# Shaping a minibinder against a HipA N-terminal subdomain 1 protein

A tryptophan, with its broad ring and hydrogen-bonding nitrogen, sits at one end of a largely helical site on the target, a bacterial HipA N-terminal subdomain 1 domain-containing protein.

Target sequence: MEDNKFRKTLVLFKDQEAGILEEIEGGYRFTYKDTFINNHYSISVSLPKEQRVFESKTLFPFFLGLLPEGWYLEITSKVLKIDKNDKFGLLLATCKDTIGAVTIKEI

Starting 75-residue minibinder: PSFEDLIRDIRRAMNAGDLESAIQVIRMAKSAAESGKITKIELLKVNKTAGLIHDEHGGDPQALLQVMLRILGLN

Predicted structure:
């Protein structure tokens, strides 16, 4: 994998593999795993599992909502030395061990 | 100190309004992170916990941020 190109991560929902979130040319893609379809829930009402594949020029609001904001974004950016605008990088660094239903696992 | 000890101590200090103790807990967390006893993410969680309690008490989040940055040497 080229580490200076497009990054990707495995997204878990309640410890089950939900899908792959990845950078693409001009944006982002989220793809549900086929094994996740049997759940009663999508990870978000804005990402219905029946659609399976989503692309957006900006990071999907569901994932943006997991990130540090405000004063906490400032200190996080400085401690981790990650650009505040690098939303994917912030996600990878800060969401591996969340208390909520969603976690990120590097692949 | 463990991460759990630091979280317990920062909660106690901030809930009591004991800012001197809170500052010392953040300094201990910084030292623990520098020595590898806790991760940088765990250090950030100690700071986040302080900030959330500060906000619950009506504190100014930007003022607390500047204190934290000074303690951490990041200002």
């Amino acid at each position: 994998m080229e580490d200076n190109k497009f990054r990707k991560t495995l997204v878990l929902f309640k410890d089950q593999e939900a899908g792959i979130l990845e950078e693409i040319e001009g944006g982002y893609r989220f793809t549900y795993k086929d094994t996740f379809i049997n759940n009663h829930y999508s990870i978000s009402v804005s990402l219905p599992k029946e659609q399976r594949v989503f692309e957006s020029k900006t990071l999907f609001p569901f994932f943006l909502g997991l990130l540090p904001e405000g004063w906490y974004l400032e200190i996080t950016s400085k401690v981790l030395k990650i650009d505040k605008n690098d939303k994917f990088g912030l996600l990878l660094a800060t969401c591996k061990d969340t208390i909520g239903a969603v976690t990120i696992k590097e692949i | 100190p463990s991460f759990e000890d630091l979280i317990r101590d920062i909660r106690r200090a901030m809930n009591a309004g004991d800012l001197e103790s809170a500052i010392q807990v953040i300094r201990m967390a910084k030292s623990a992170a520098e020595s590898g006893k806790i991760t940088k993410i765990e250090l950030l969680k100690v700071n986040k916990t302080a900030g959330l309690i500060h906000d619950e008490h009506g504190g100014d989040p930007q003022a607390l941020l500047q204190v934290m940055l000074r303690i951490l040497g990041l200002n």

Binder helices 3 and 4 lie against the target stretch running from that tryptophan, Trp71, to Leu80. Each mutant is compared with the baseline, the best design up to that point. All structures and binding effects here come from computation, not measurement.

## 1. K40R/L74R

What do arginines in helix 3 and the binder's final loop do? K40R/L74R is predicted to be very damaging. Binder Lys40 rests against target Val79 and Leu80, whereas Arg40 hydrogen-bonds to the Val79 backbone and meets the like charge of target Lys81. Arg74 loses the leucine's contacts with target Lys78 and Val79. Either mutation could be responsible.

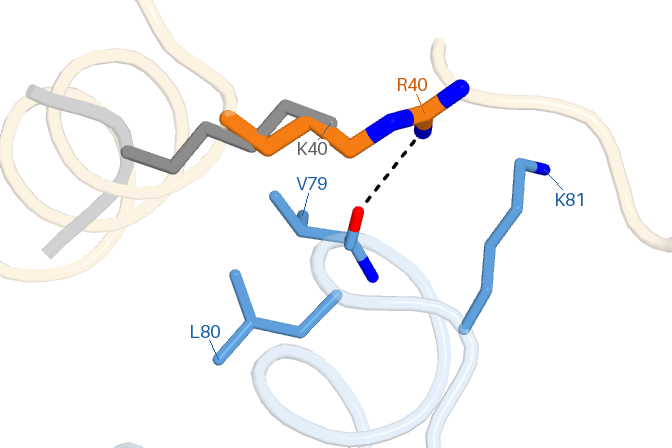
K40R, with the old side chain gray, the new one orange, and target Val79, Leu80 and Lys81 blue. Dashes in these pictures mark polar contacts in a single prediction; the description keeps to bonds found in a majority of the models.

## 2. I23K

Does I23K, in helix 2, matter? It comes out ahead in the prediction and becomes the baseline. Neither side chain touches the target consistently, so contacts do not explain the gain.

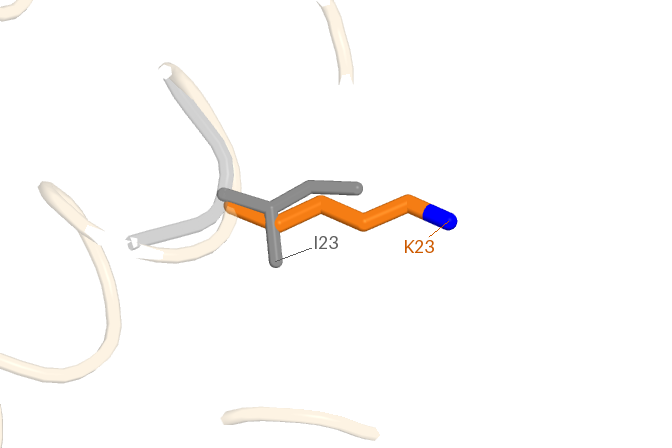
I23K, with no target residue near enough to draw.

## 3. K48G/G51L

What if K48G/G51L shifts bulk along helix 3? Predicted affinity is much lower. Gly48 nearly loses target Tyr72, while Leu51 reaches target Trp71 and Ile75. Other contacts form, but binder Lys40 leaves Val79 and Leu80, and binder Leu44 leaves Tyr72, suggesting that the helix sits differently.

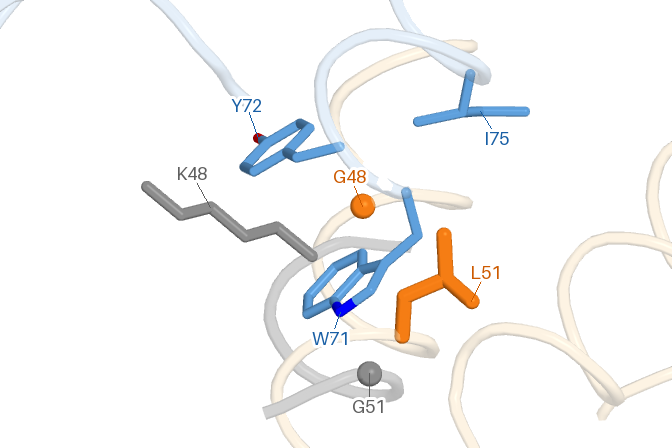
K48G/G51L beside target Trp71, Tyr72 and Ile75.

## 4. L69G

How does L69G, in helix 4, fare? It falls far behind in the prediction. Binder Leu69 lies against target Lys78, and with glycine the binder cannot be placed reliably. Lost packing and a less stable helix are both plausible causes.

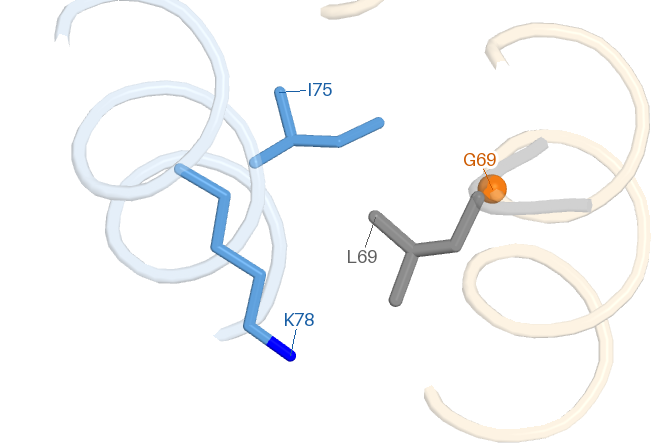
L69G with target Ile75 and Lys78.

## 5. L74R

What does L74R do alone? It is far inferior by the score. The binder's loop residue again loses target Lys78 and Val79, which probably suit a compact nonpolar partner. This mutation could account for the first mutant's result, leaving the effect of K40R unknown.

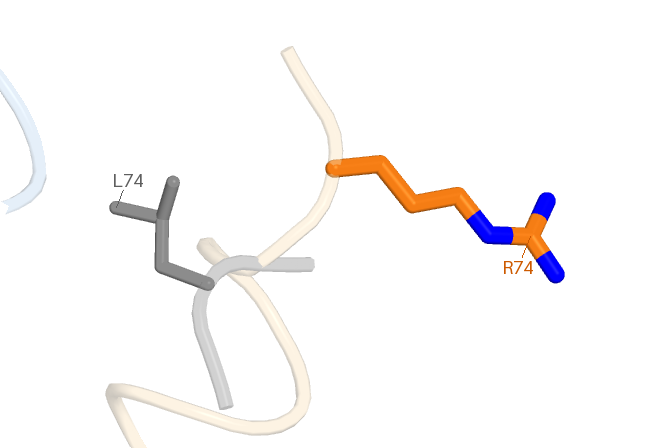
L74R, with the old binder overlaid on the new pose and no target residue in drawing range.

## 6. L44T

Does threonine suit the middle of helix 3? L44T is predicted to be very harmful. Binder Leu44 nestles among target Tyr72, Ile75, Thr76, Val79 and Leu80, but Thr44 reaches only Ile75 and Val79. The shorter, more polar side chain probably underfills this mostly hydrophobic patch.

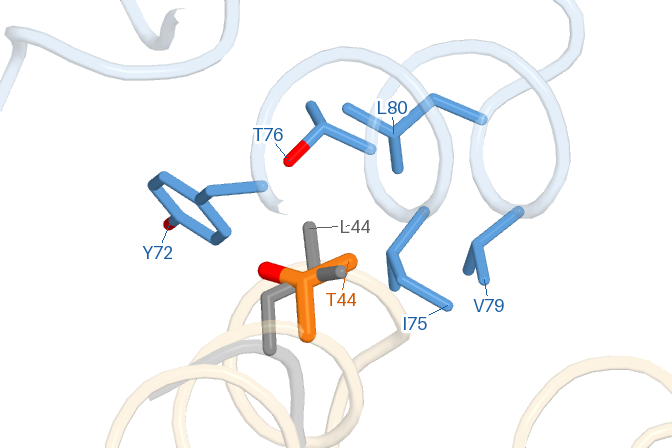
L44T among target Tyr72, Ile75, Thr76, Val79 and Leu80.

## 7. K48F

What about an aromatic ring one turn along? K48F comes out behind in the prediction. Phe48 keeps the lysine's contact with target Tyr72 and adds Ile75, but binder Leu44 loses Tyr72. The ring may compete with its neighbor for the same surface.

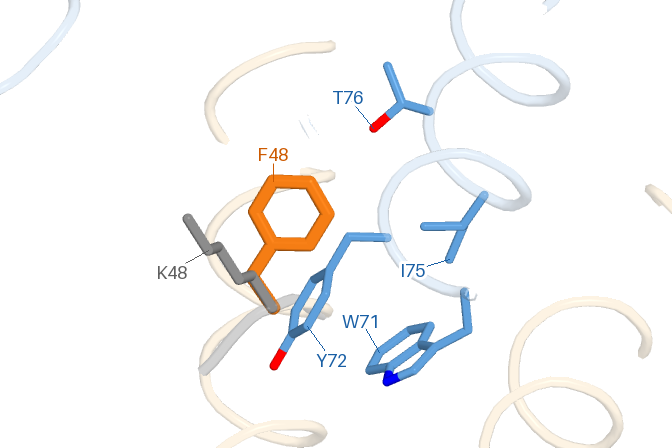
K48F near target Trp71, Tyr72, Ile75 and Thr76.

## 8. L69Q

How does glutamine compare with leucine in helix 4? With L69Q, predicted affinity is far lower. Gln69 only grazes target Lys78, and binder Pro61 and Leu74 lose target Trp71 and Val79, respectively. Since glutamine suits helices, this result and L69G together suggest a need for nonpolar bulk.

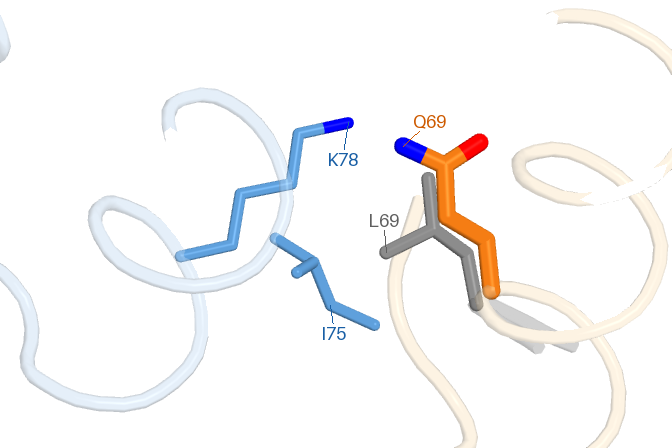
L69Q beside target Ile75 and Lys78.

## 9. L44M/K45M

What follows from adjacent methionines in helix 3? L44M/K45M is predicted to be severely damaging. In the baseline, binder Leu44 is well surrounded, while Lys45 just brushes target Tyr72 and Asp97. The mutant yields no dependable arrangement. Losing leucine's branched shape is a likely cause, though neither mutation is tested alone.

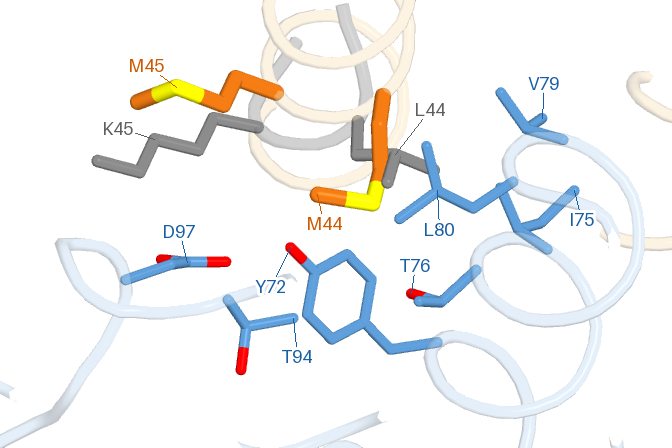
L44M/K45M with target residues including Tyr72, Ile75, Leu80 and Asp97.

## 10. L65V/L74G

What happens when L65V/L74G trims helix 4 and the final loop? The mutant is greatly inferior by the score. Val65 loses the leucine's contacts with target Trp71, Glu74 and Ile75, and Gly74 loses target Lys78 and Val79. Both replacements seem too short, and their effects cannot be separated.

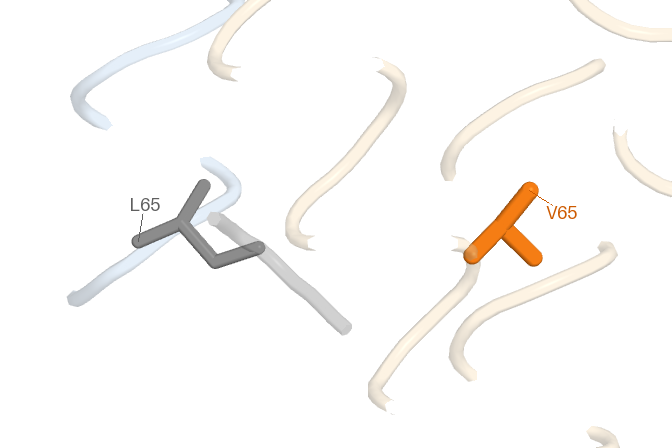
L65V, with the old binder superimposed on the new pose and no target residue close enough to show.

## 11. P61L/L72W

Do larger residues suit the ends of helix 4? P61L/L72W lands far behind in the prediction. Binder Pro61 and Leu72 touch target Trp71 and Ile75, respectively, but the mutant's placement is uncertain. Tryptophan may be too bulky, although there are no reliable contacts to confirm this.

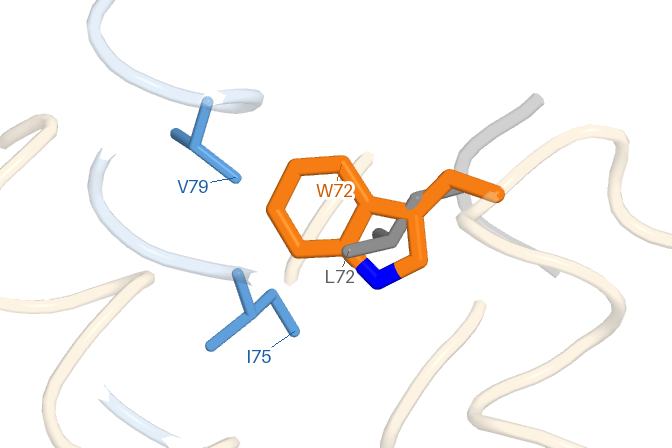
L72W overlaid on the earlier design's pose, with target Ile75 and Val79.

## 12. P61I

And isoleucine at the start of helix 4? P61I is predicted to be advantageous and joins I23K in the baseline. Like proline, Ile61 leans on target Trp71, while binder Leu65 gives up target Ile75. The branched hydrocarbon may cover the tryptophan ring better, though the contacts alone do not show why it helps.

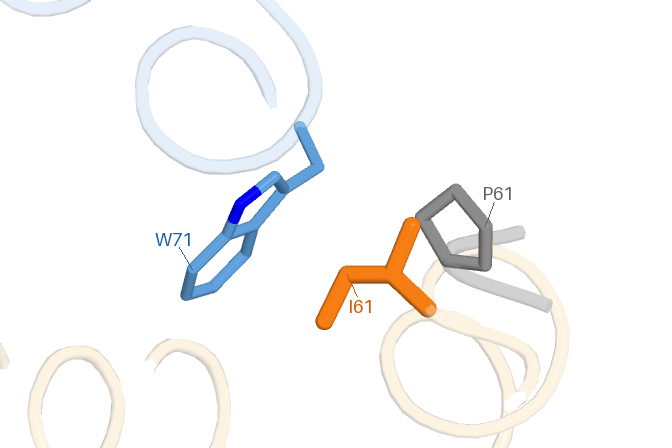
P61I against target Trp71.

## 13. M68W/L72M

How does M68W/L72M affect helix 4? Predicted affinity is lower. Both positions still touch target Ile75, which gains binder Leu65 and loses binder Leu69. Such similar contacts explain little, but the new shapes may fit less snugly.

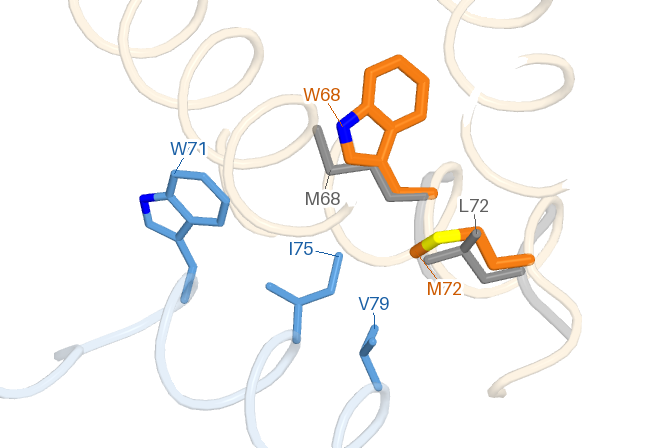
M68W/L72M with target Trp71, Ile75 and Val79.

## 14. L52D/D55Q

What does L52D/D55Q do late in helix 3? It is superior by the score, and both mutations enter the baseline. Asp52 only skims target Trp71, as the leucine does. Asp55 has no lasting contact, whereas the longer Gln55 hydrogen-bonds to Trp71, and binder Met68 now meets that residue too. The bond is an appealing explanation, but neither mutation can take sole credit.

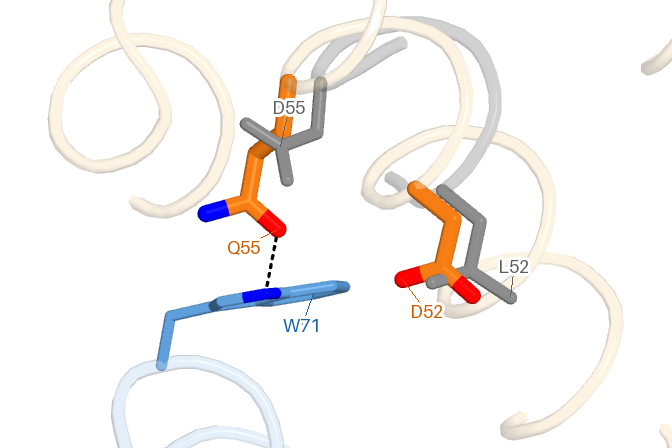
L52D/D55Q near target Trp71.

## 15. M68I

Does a branched side chain suit the middle of helix 4? M68I is predicted to be harmful. Binder Met68 spans target Trp71 and Ile75, while Ile68 hardly reaches Ile75, and binder Leu69 loses that contact. Methionine's slender, flexible length probably matters, which is also consistent with M68W/L72M.

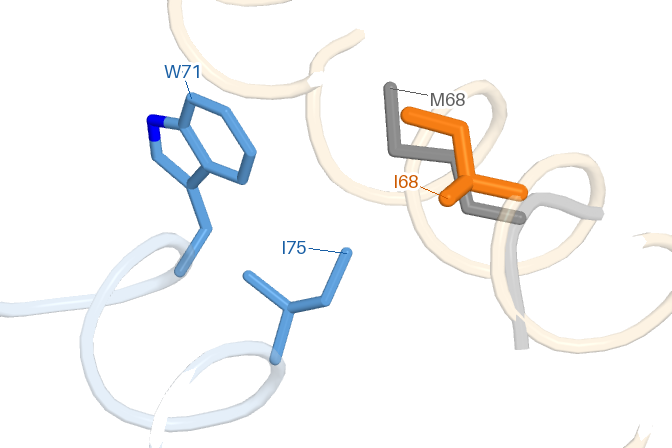
M68I beside target Trp71 and Ile75.

## 16. I61F/L65N

What comes of pairing a ring and an amide in helix 4? I61F/L65N gives much lower predicted affinity. Phe61 stays on target Trp71, but Asn65 makes only glancing contact where leucine presses against target Trp71 and Glu74. Binder Gln55 also loses its hydrogen bond. As with L65V/L74G, removing Leu65 is a suspect rather than a proven cause.

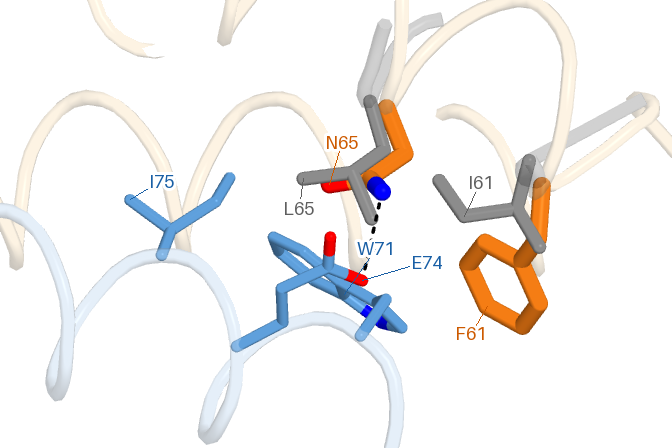
I61F/L65N with target Trp71, Glu74 and Ile75.

## 17. G51Y

What if tyrosine replaces the glycine in helix 3? G51Y is predicted to be highly damaging. Gly51 scarcely meets target Trp71, while Tyr51 lies against it. However, binder Gln55 and Met68 lose their hold on Trp71, and binder Leu44 loses target Tyr72. As in K48G/G51L, bulk here appears to displace more useful contacts.

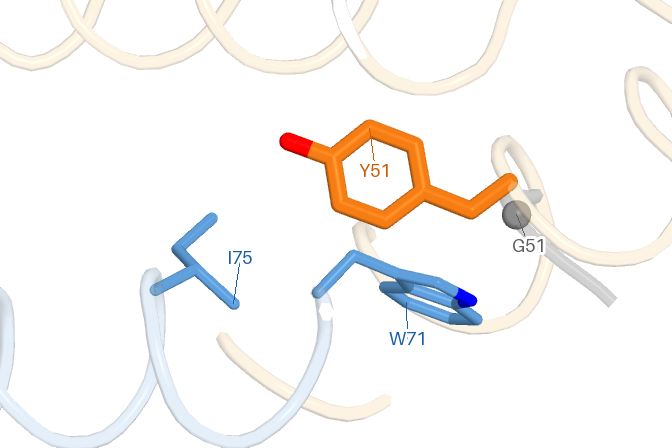
G51Y near target Trp71 and Ile75.

## The best design and what the predictions favor

The best design is I23K/L52D/D55Q/P61I, which comes out far ahead of the start and has a confidently predicted interface.

Final sequence: PSFEDLIRDIRRAMNAGDLESAKQVIRMAKSAAESGKITKIELLKVNKTAGDIHQEHGGDIQALLQVMLRILGLN

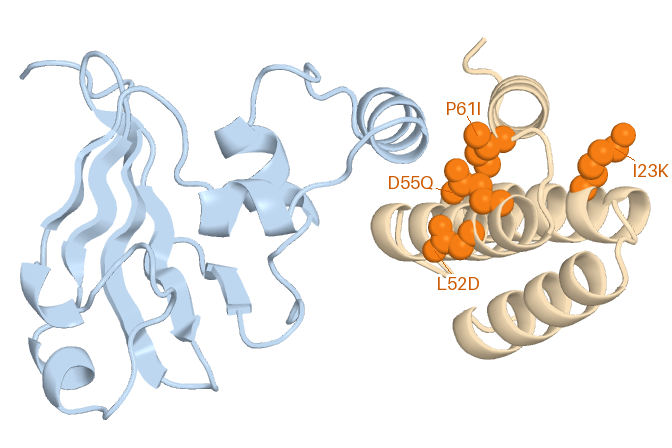
The final complex, with the target pale blue, the binder pale orange, and side chains that differ from the start as orange spheres.

The predictions favor a closely fitted, mostly nonpolar face along the target helix. On binder helix 3, leucine at 44 fills the patch around target Ile75 and Val79, flanked by Lys40, Ile41, Asn47 and Lys48. Binder leucines at 69, 72 and 74 together cover target Ile75, Lys78 and Val79. Around target Trp71, the preferred binder has Ile61, Leu65 and a flexible Met68 for packing, and Gln55, introduced with Asp52, for a hydrogen bond. Away from the interface, lysine is favored over isoleucine at 23.

The predictions argue against small or polar replacements at binder positions 44, 69 and 74, and probably 65, as well as phenylalanine at 48, isoleucine at 68 and bulk at 51. A new contact appears to be worth little here if it pushes neighboring residues off the target.